# Antibody Fv designs against a PepSY domain-containing protein

Target, a PepSY domain-containing protein: MKTLTALFTAATLAFAANAAFAKDVQPDEVVKLVNAKTIKSLDELKAAAVAKHPGATVTDSELEDEYGRYIYKVELRDAQNVEWDVDLDAKTGEVLKDARDN

Starting Fv, with heavy chain (HC) and light chain (LC) each numbered sequentially: VH: EVKLEESGGGLVQPGGSMKLSCVASRFEFSWYAMNWVRQSPEKGLEWVAQIFPSYNNSATHYAESVKGRFTISRDDSKSSVYLQMNNLRAEDTGIYYCTGPNFKNWGQGTLVTVSA VL: DIVMTQAAPSVPVTPGESVSISCRSSKSLLTSSGNTFLYWFLQRPGQSPQLLIYRLSRRNSGVPDRFSGSGSGTAFTLRISRVEAEDVGVYYCMQDLELPLTFGAGTKLELK

Every structure and binding effect described here comes from computation, not from experiment.

## CDR-H2 and the outer contacts

As a result of HC N56→Y, predicted affinity for the target falls. The asparagine hydrogen-bonds to the backbone of target G55, whereas the tyrosine bonds to the backbone of target A56 and rests against A56 and T57. Neighbouring HC Y55 loses its backbone hydrogen bonds to target A56 and V58, so the new ring may gain its contacts at its neighbour's expense.

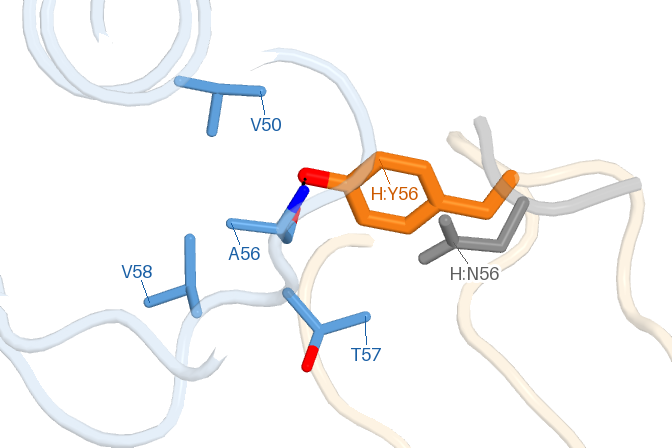
HC N56→Y near target V50, A56, T57 and V58, with the earlier binder overlaid on the new pose (old side chain gray, new one orange, target residues blue). In every panel, a dashed line is a polar contact in that particular model; the description keeps to bonds found in a majority of the models.

The design with HC Y55→W and LC F37→D, set against the current lead (still the starting Fv), is a much weaker predicted binder. It has no reliable pose, so its contacts are unknown. In the lead, HC Y55 lies against target V50 and bonds to the nearby backbone, while LC F37 covers target R77, N81 and E83. Losing the tyrosine hydroxyl or putting a negative charge beside E83 could each be costly.

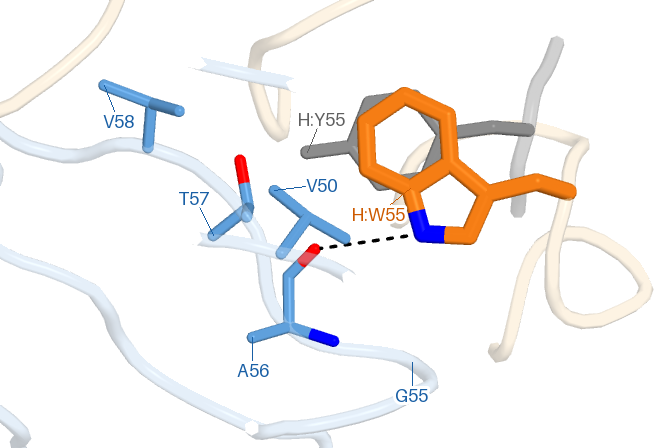
HC Y55→W with target V50, G55, A56, T57 and V58.

In the model, HC E28→I with LC R58→Y is a large loss for binding. No dependable complex emerges. Both mutations remove a salt-bridge partner: HC E28 pairs with target K46, and LC R58 with target D101. Isoleucine would relieve the like-charge contact between HC E28 and target D43, but any such benefit is evidently outweighed.

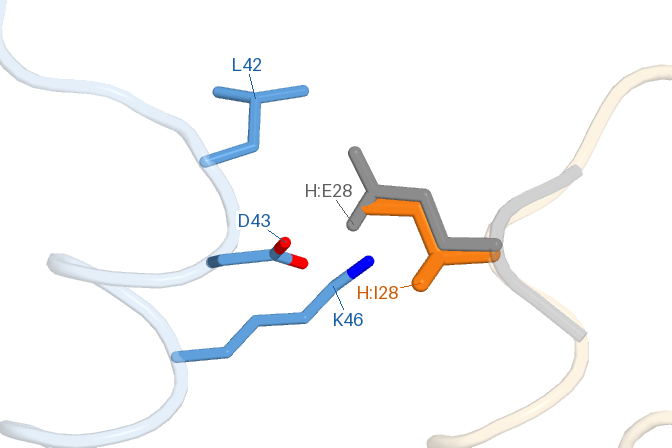
HC E28→I overlaid on the lead's pose, with target L42, D43 and K46.

With LC F37→L alone, computed affinity drops. The phenylalanine in CDR-L1 spans target R77, N81 and E83, but leucine reaches only N81 and the pose shifts. Hydrophobicity alone seems insufficient here, perhaps because a flat ring is better at covering these polar side chains.

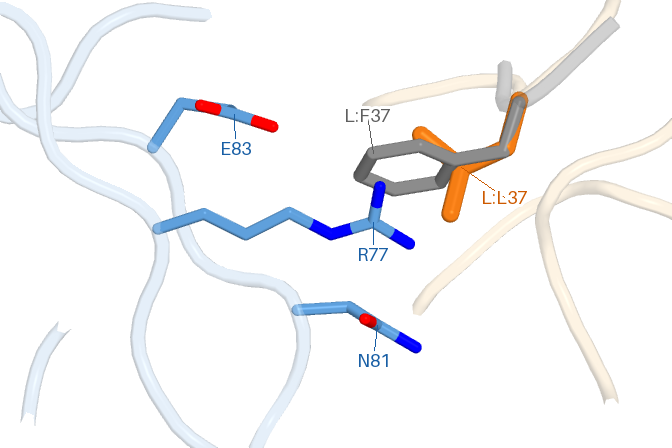
LC F37→L with target R77, N81 and E83.

Compared with the current lead, the design carrying LC F37→Q and LC R58→N is predicted to bind far more weakly. Its placement on the target is too uncertain to interpret. It gives up both the ring and the arginine that pairs with target D101 and bonds to the backbone of target N102. Neutral amides can form hydrogen bonds, but supply neither an aromatic face nor a charge.

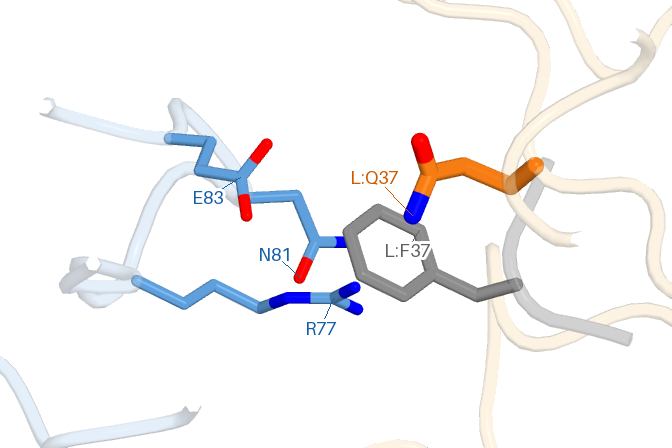
LC F37→Q with target R77, N81 and E83.

## CDR-H1 and CDR-L1

HC Y32→G together with LC Y39→H comes out as a major setback for predicted binding. Here too the docking is unresolved. In the lead, HC Y32 sits against target V58, and LC Y39 only grazes target R77. Glycine removes that packing and may loosen CDR-H1, though the histidine could also contribute.

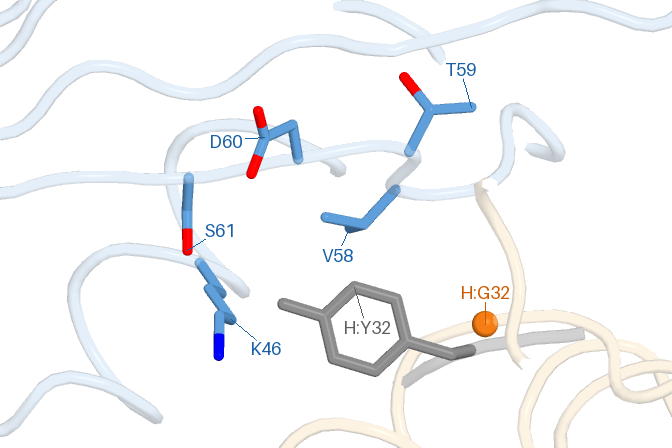
HC Y32→G overlaid on the lead's pose, with target K46, V58, T59, D60 and S61.

Through HC F27→L and LC S33→T, the Fv gains predicted affinity. HC position 27 makes no consistent target contact with either side chain. At LC position 33, serine touches target V82, while threonine, with its extra methyl group, touches target R100 instead. The gain could come from this exchange or from an indirect effect on CDR-H1. Both mutations are carried into the new lead.

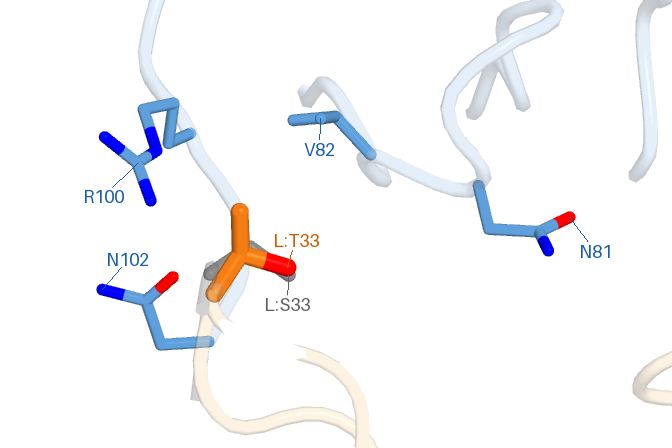
LC S33→T with target N81, V82, R100 and N102.

The HC W31→G design is a weaker binder than the current lead in the model. Tryptophan hydrogen-bonds to target D43 and lies across D43, K46, A47, V50 and V58, while glycine merely brushes K46 and V58. HC S30 and Y32 pick up contacts with target K46, but HC E28 loses its hold on target L42 and K46, and HC Y55 its bond to target A56. The large ring probably both covers the helix and steadies nearby contacts.

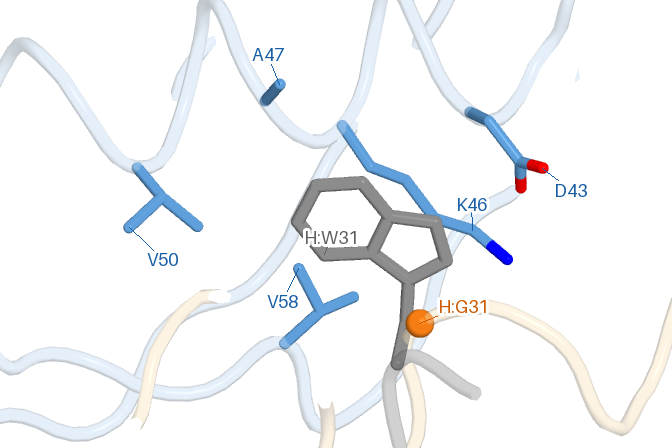
HC W31→G with target D43, K46, A47, V50 and V58.

By prediction, HC F52→I with LC T33→I is a loss for binding. HC position 52 gives up its faint contact with target T57. LC I33 keeps target R100, adds V82 and makes a backbone hydrogen bond to N102. HC N56 and LC R55 also gain contacts, with target G55 and D101 respectively. The interface looks richer, so the contacts do not explain the result.

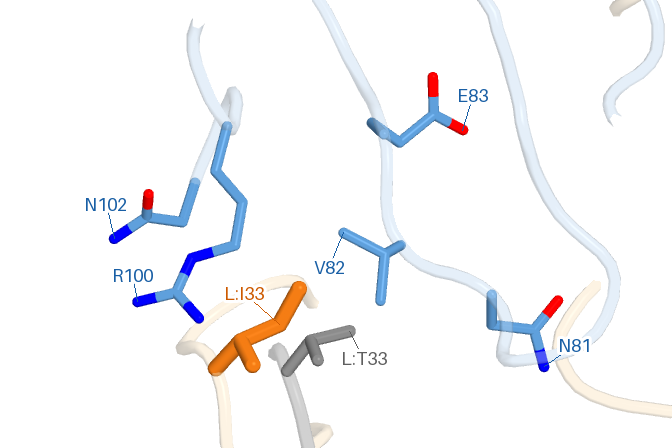
LC T33→I with target N81, V82, E83, R100 and N102.

As a result of HC Y32→F and LC F37→Q, modelled affinity falls sharply. HC F32 keeps target V58 and adds T59, but lacks the hydroxyl that bonds to target S61 in the current lead. LC Q37 trades broad ring packing for a hydrogen bond to target E83. HC N102 gains a bond to the backbone of target T59, while HC E28 moves near the like-charged target D43. Either mutation, or both, may be responsible.

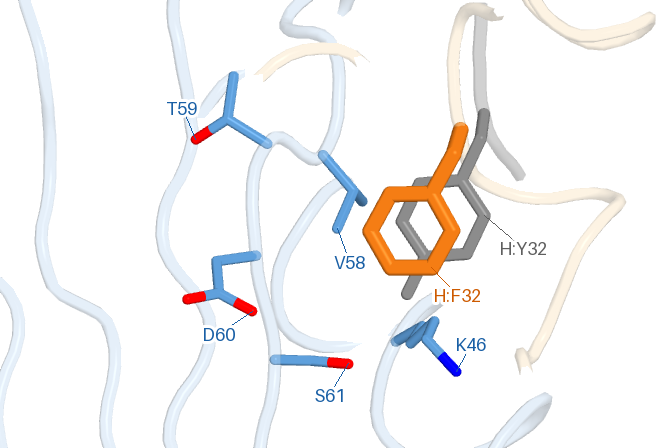
HC Y32→F with target K46, V58, T59, D60 and S61.

## CDR-H2, CDR-L3 and CDR-H3

Set against the current lead, the HC F52→R design is a stronger predicted binder. Phenylalanine hardly reaches target T57, whereas arginine hydrogen-bonds to it. HC Y32 now touches target T59, HC Y55 touches T57, and HC N56 takes over from Y55 in bonding to the backbone of target A56. A long hydrogen-bond donor appears to suit this polar strand. This design becomes the lead.

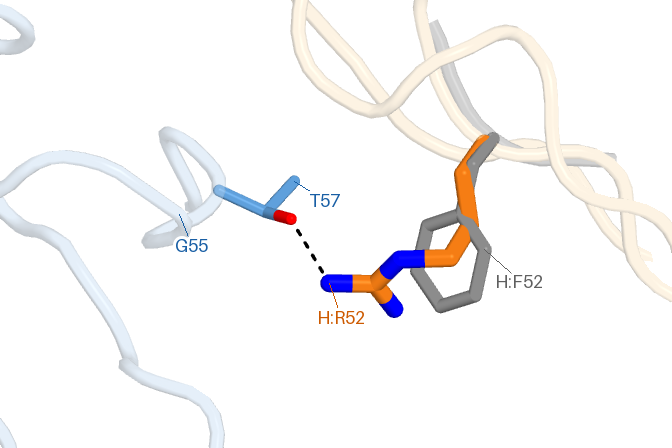
HC F52→R with target G55 and T57.

In the model, LC L97→F makes essentially no difference to binding. This CDR-L3 position hydrogen-bonds to target N81 through its own backbone, which either residue can do. The lead keeps leucine.

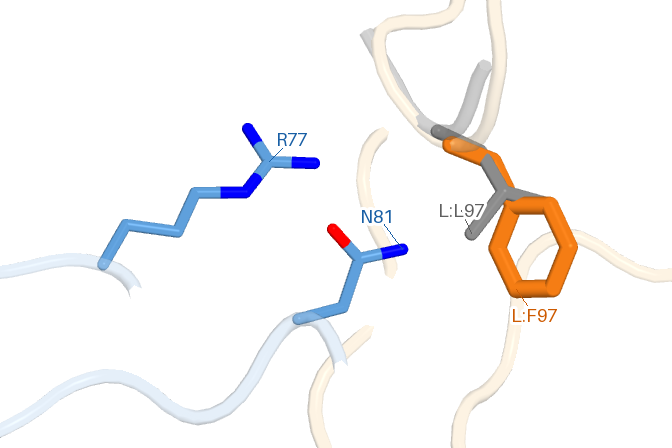
LC L97→F with target R77 and N81.

With HC K104→L, much of the predicted affinity is lost. The lysine in CDR-H3 forms a salt bridge with target D60, which leucine cannot make. The mutant has no trustworthy pose, but since this is the only change, the charge pair is likely an important anchor.

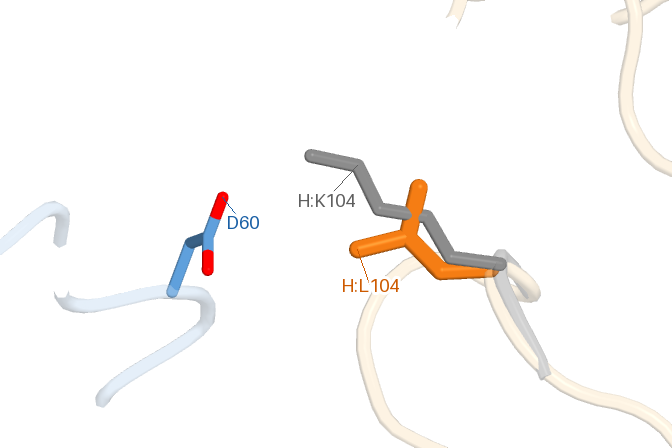
HC K104→L overlaid on the lead's pose, with target D60.

## The helix and the patch around target E83

The design combining HC S30→R and LC L97→F is expected to bind more strongly than the current lead. Serine has no lasting target contact, while arginine forms a salt bridge with target D43. LC F97 retains the backbone bond to target N81. Because LC L97→F alone is neutral on the same lead, the arginine probably supplies the gain. Both mutations are carried forward.

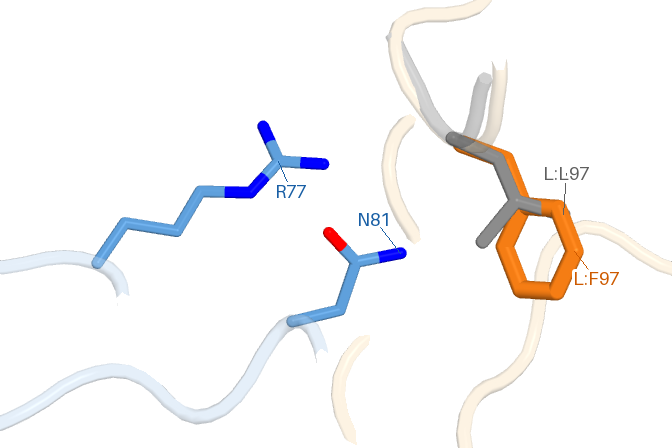
LC L97→F with target R77 and N81.

HC R30→K with LC F37→N registers as a large loss for computed binding. Lysine preserves the salt bridge with target D43, but asparagine only skims target R77, N81 and E83. The missing ring is the likelier cause, in line with LC F37→L, although the lysine is not tested separately.

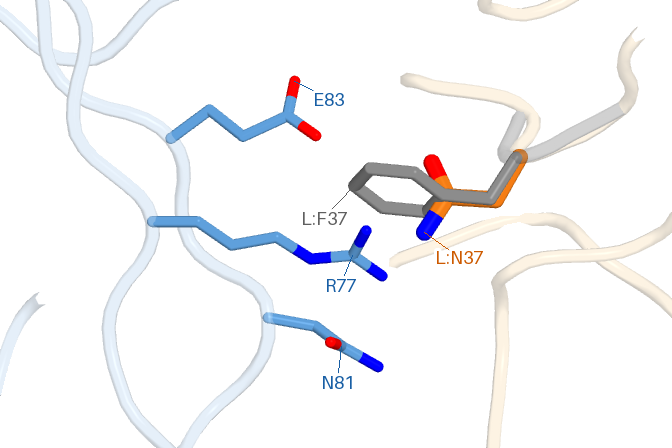
LC F37→N with target R77, N81 and E83, with the earlier binder overlaid on the new pose.

Following LC R55→N, predicted affinity drops steeply. This CDR-L2 arginine rests on target E83, forms salt bridges with E83 and D101, and bonds to the D101 backbone. Asparagine keeps only a hydrogen bond to E83. HC contacts also rearrange, with Y32 releasing target T59 and S61. The acidic pair seems to need a long, positive partner.

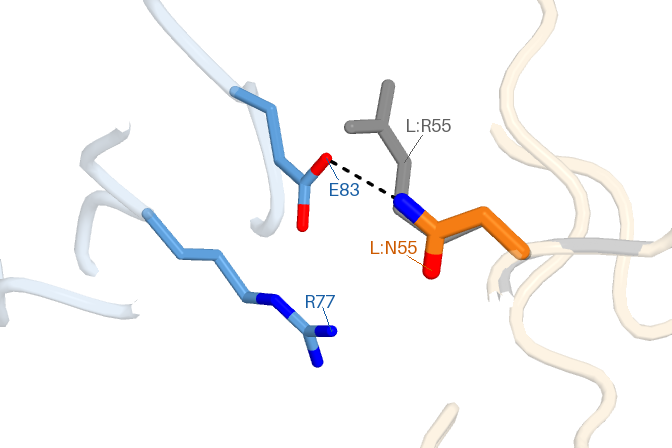
LC R55→N with target R77 and E83, with the earlier binder overlaid on the new pose.

Relative to the current lead, the design with HC W31→L and HC P101→L is a far weaker predicted binder. HC L31 touches target K46 and V58 but loses D43, A47 and V50, including the hydrogen bond to D43. HC L101 keeps proline's contact with target T59 and adds T57, and LC T33 touches target R100. Losing the tryptophan plausibly hurts, as with glycine, but replacing proline may also disturb CDR-H3.

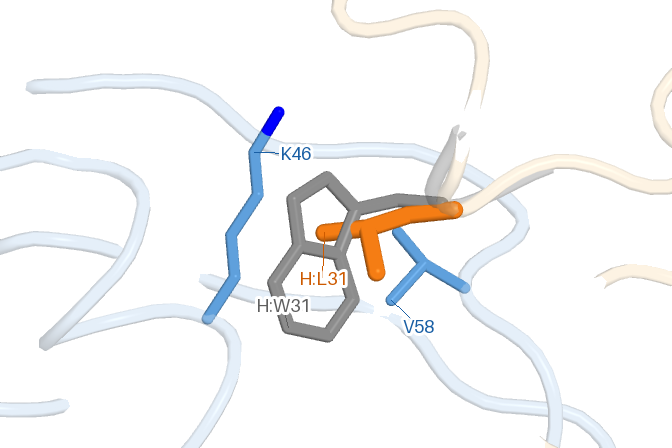
HC W31→L with target K46 and V58, with the earlier binder overlaid on the new pose.

## The whole interface

The best design carries HC F27→L, S30→R and F52→R with LC S33→T and L97→F. It is predicted to bind far better than the starting Fv, and its interface is modelled with confidence.

Final sequence: VH: EVKLEESGGGLVQPGGSMKLSCVASRLEFRWYAMNWVRQSPEKGLEWVAQIRPSYNNSATHYAESVKGRFTISRDDSKSSVYLQMNNLRAEDTGIYYCTGPNFKNWGQGTLVTVSA VL: DIVMTQAAPSVPVTPGESVSISCRSSKSLLTSTGNTFLYWFLQRPGQSPQLLIYRLSRRNSGVPDRFSGSGSGTAFTLRISRVEAEDVGVYYCMQDFELPLTFGAGTKLELK

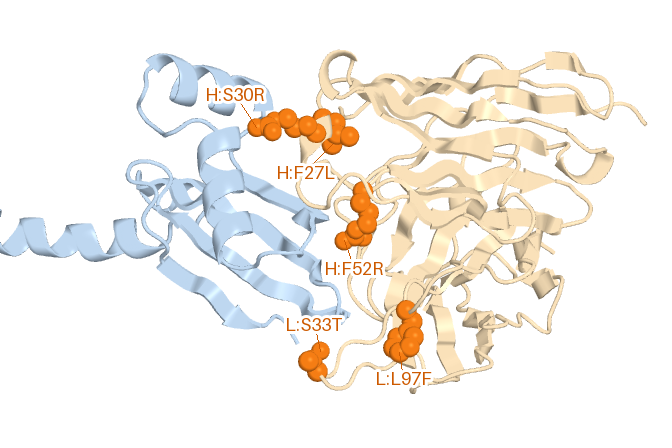
The final complex, with the target pale blue, the Fv pale orange and side chains that differ from the start as orange spheres.

The predictions favor positive side chains facing the target's acidic residues: HC K104 at D60, LC R55 at E83 and D101, and probably HC R30 at D43. They also favor broad aromatic faces, with HC W31 on the target helix and LC F37 over target R77, N81 and E83. Along the target's G55–T57 stretch, the hydrogen-bonding HC R52 and N56 are preferred over the aromatic alternatives.

HC E28, Y32 and Y55 and LC R58 look worth keeping, though they are only changed in paired mutations. LC position 97 accepts leucine or phenylalanine. The main things to avoid are neutralizing the salt bridges, shrinking the key rings, and adding bulk that disrupts a neighbour's backbone hydrogen bonds.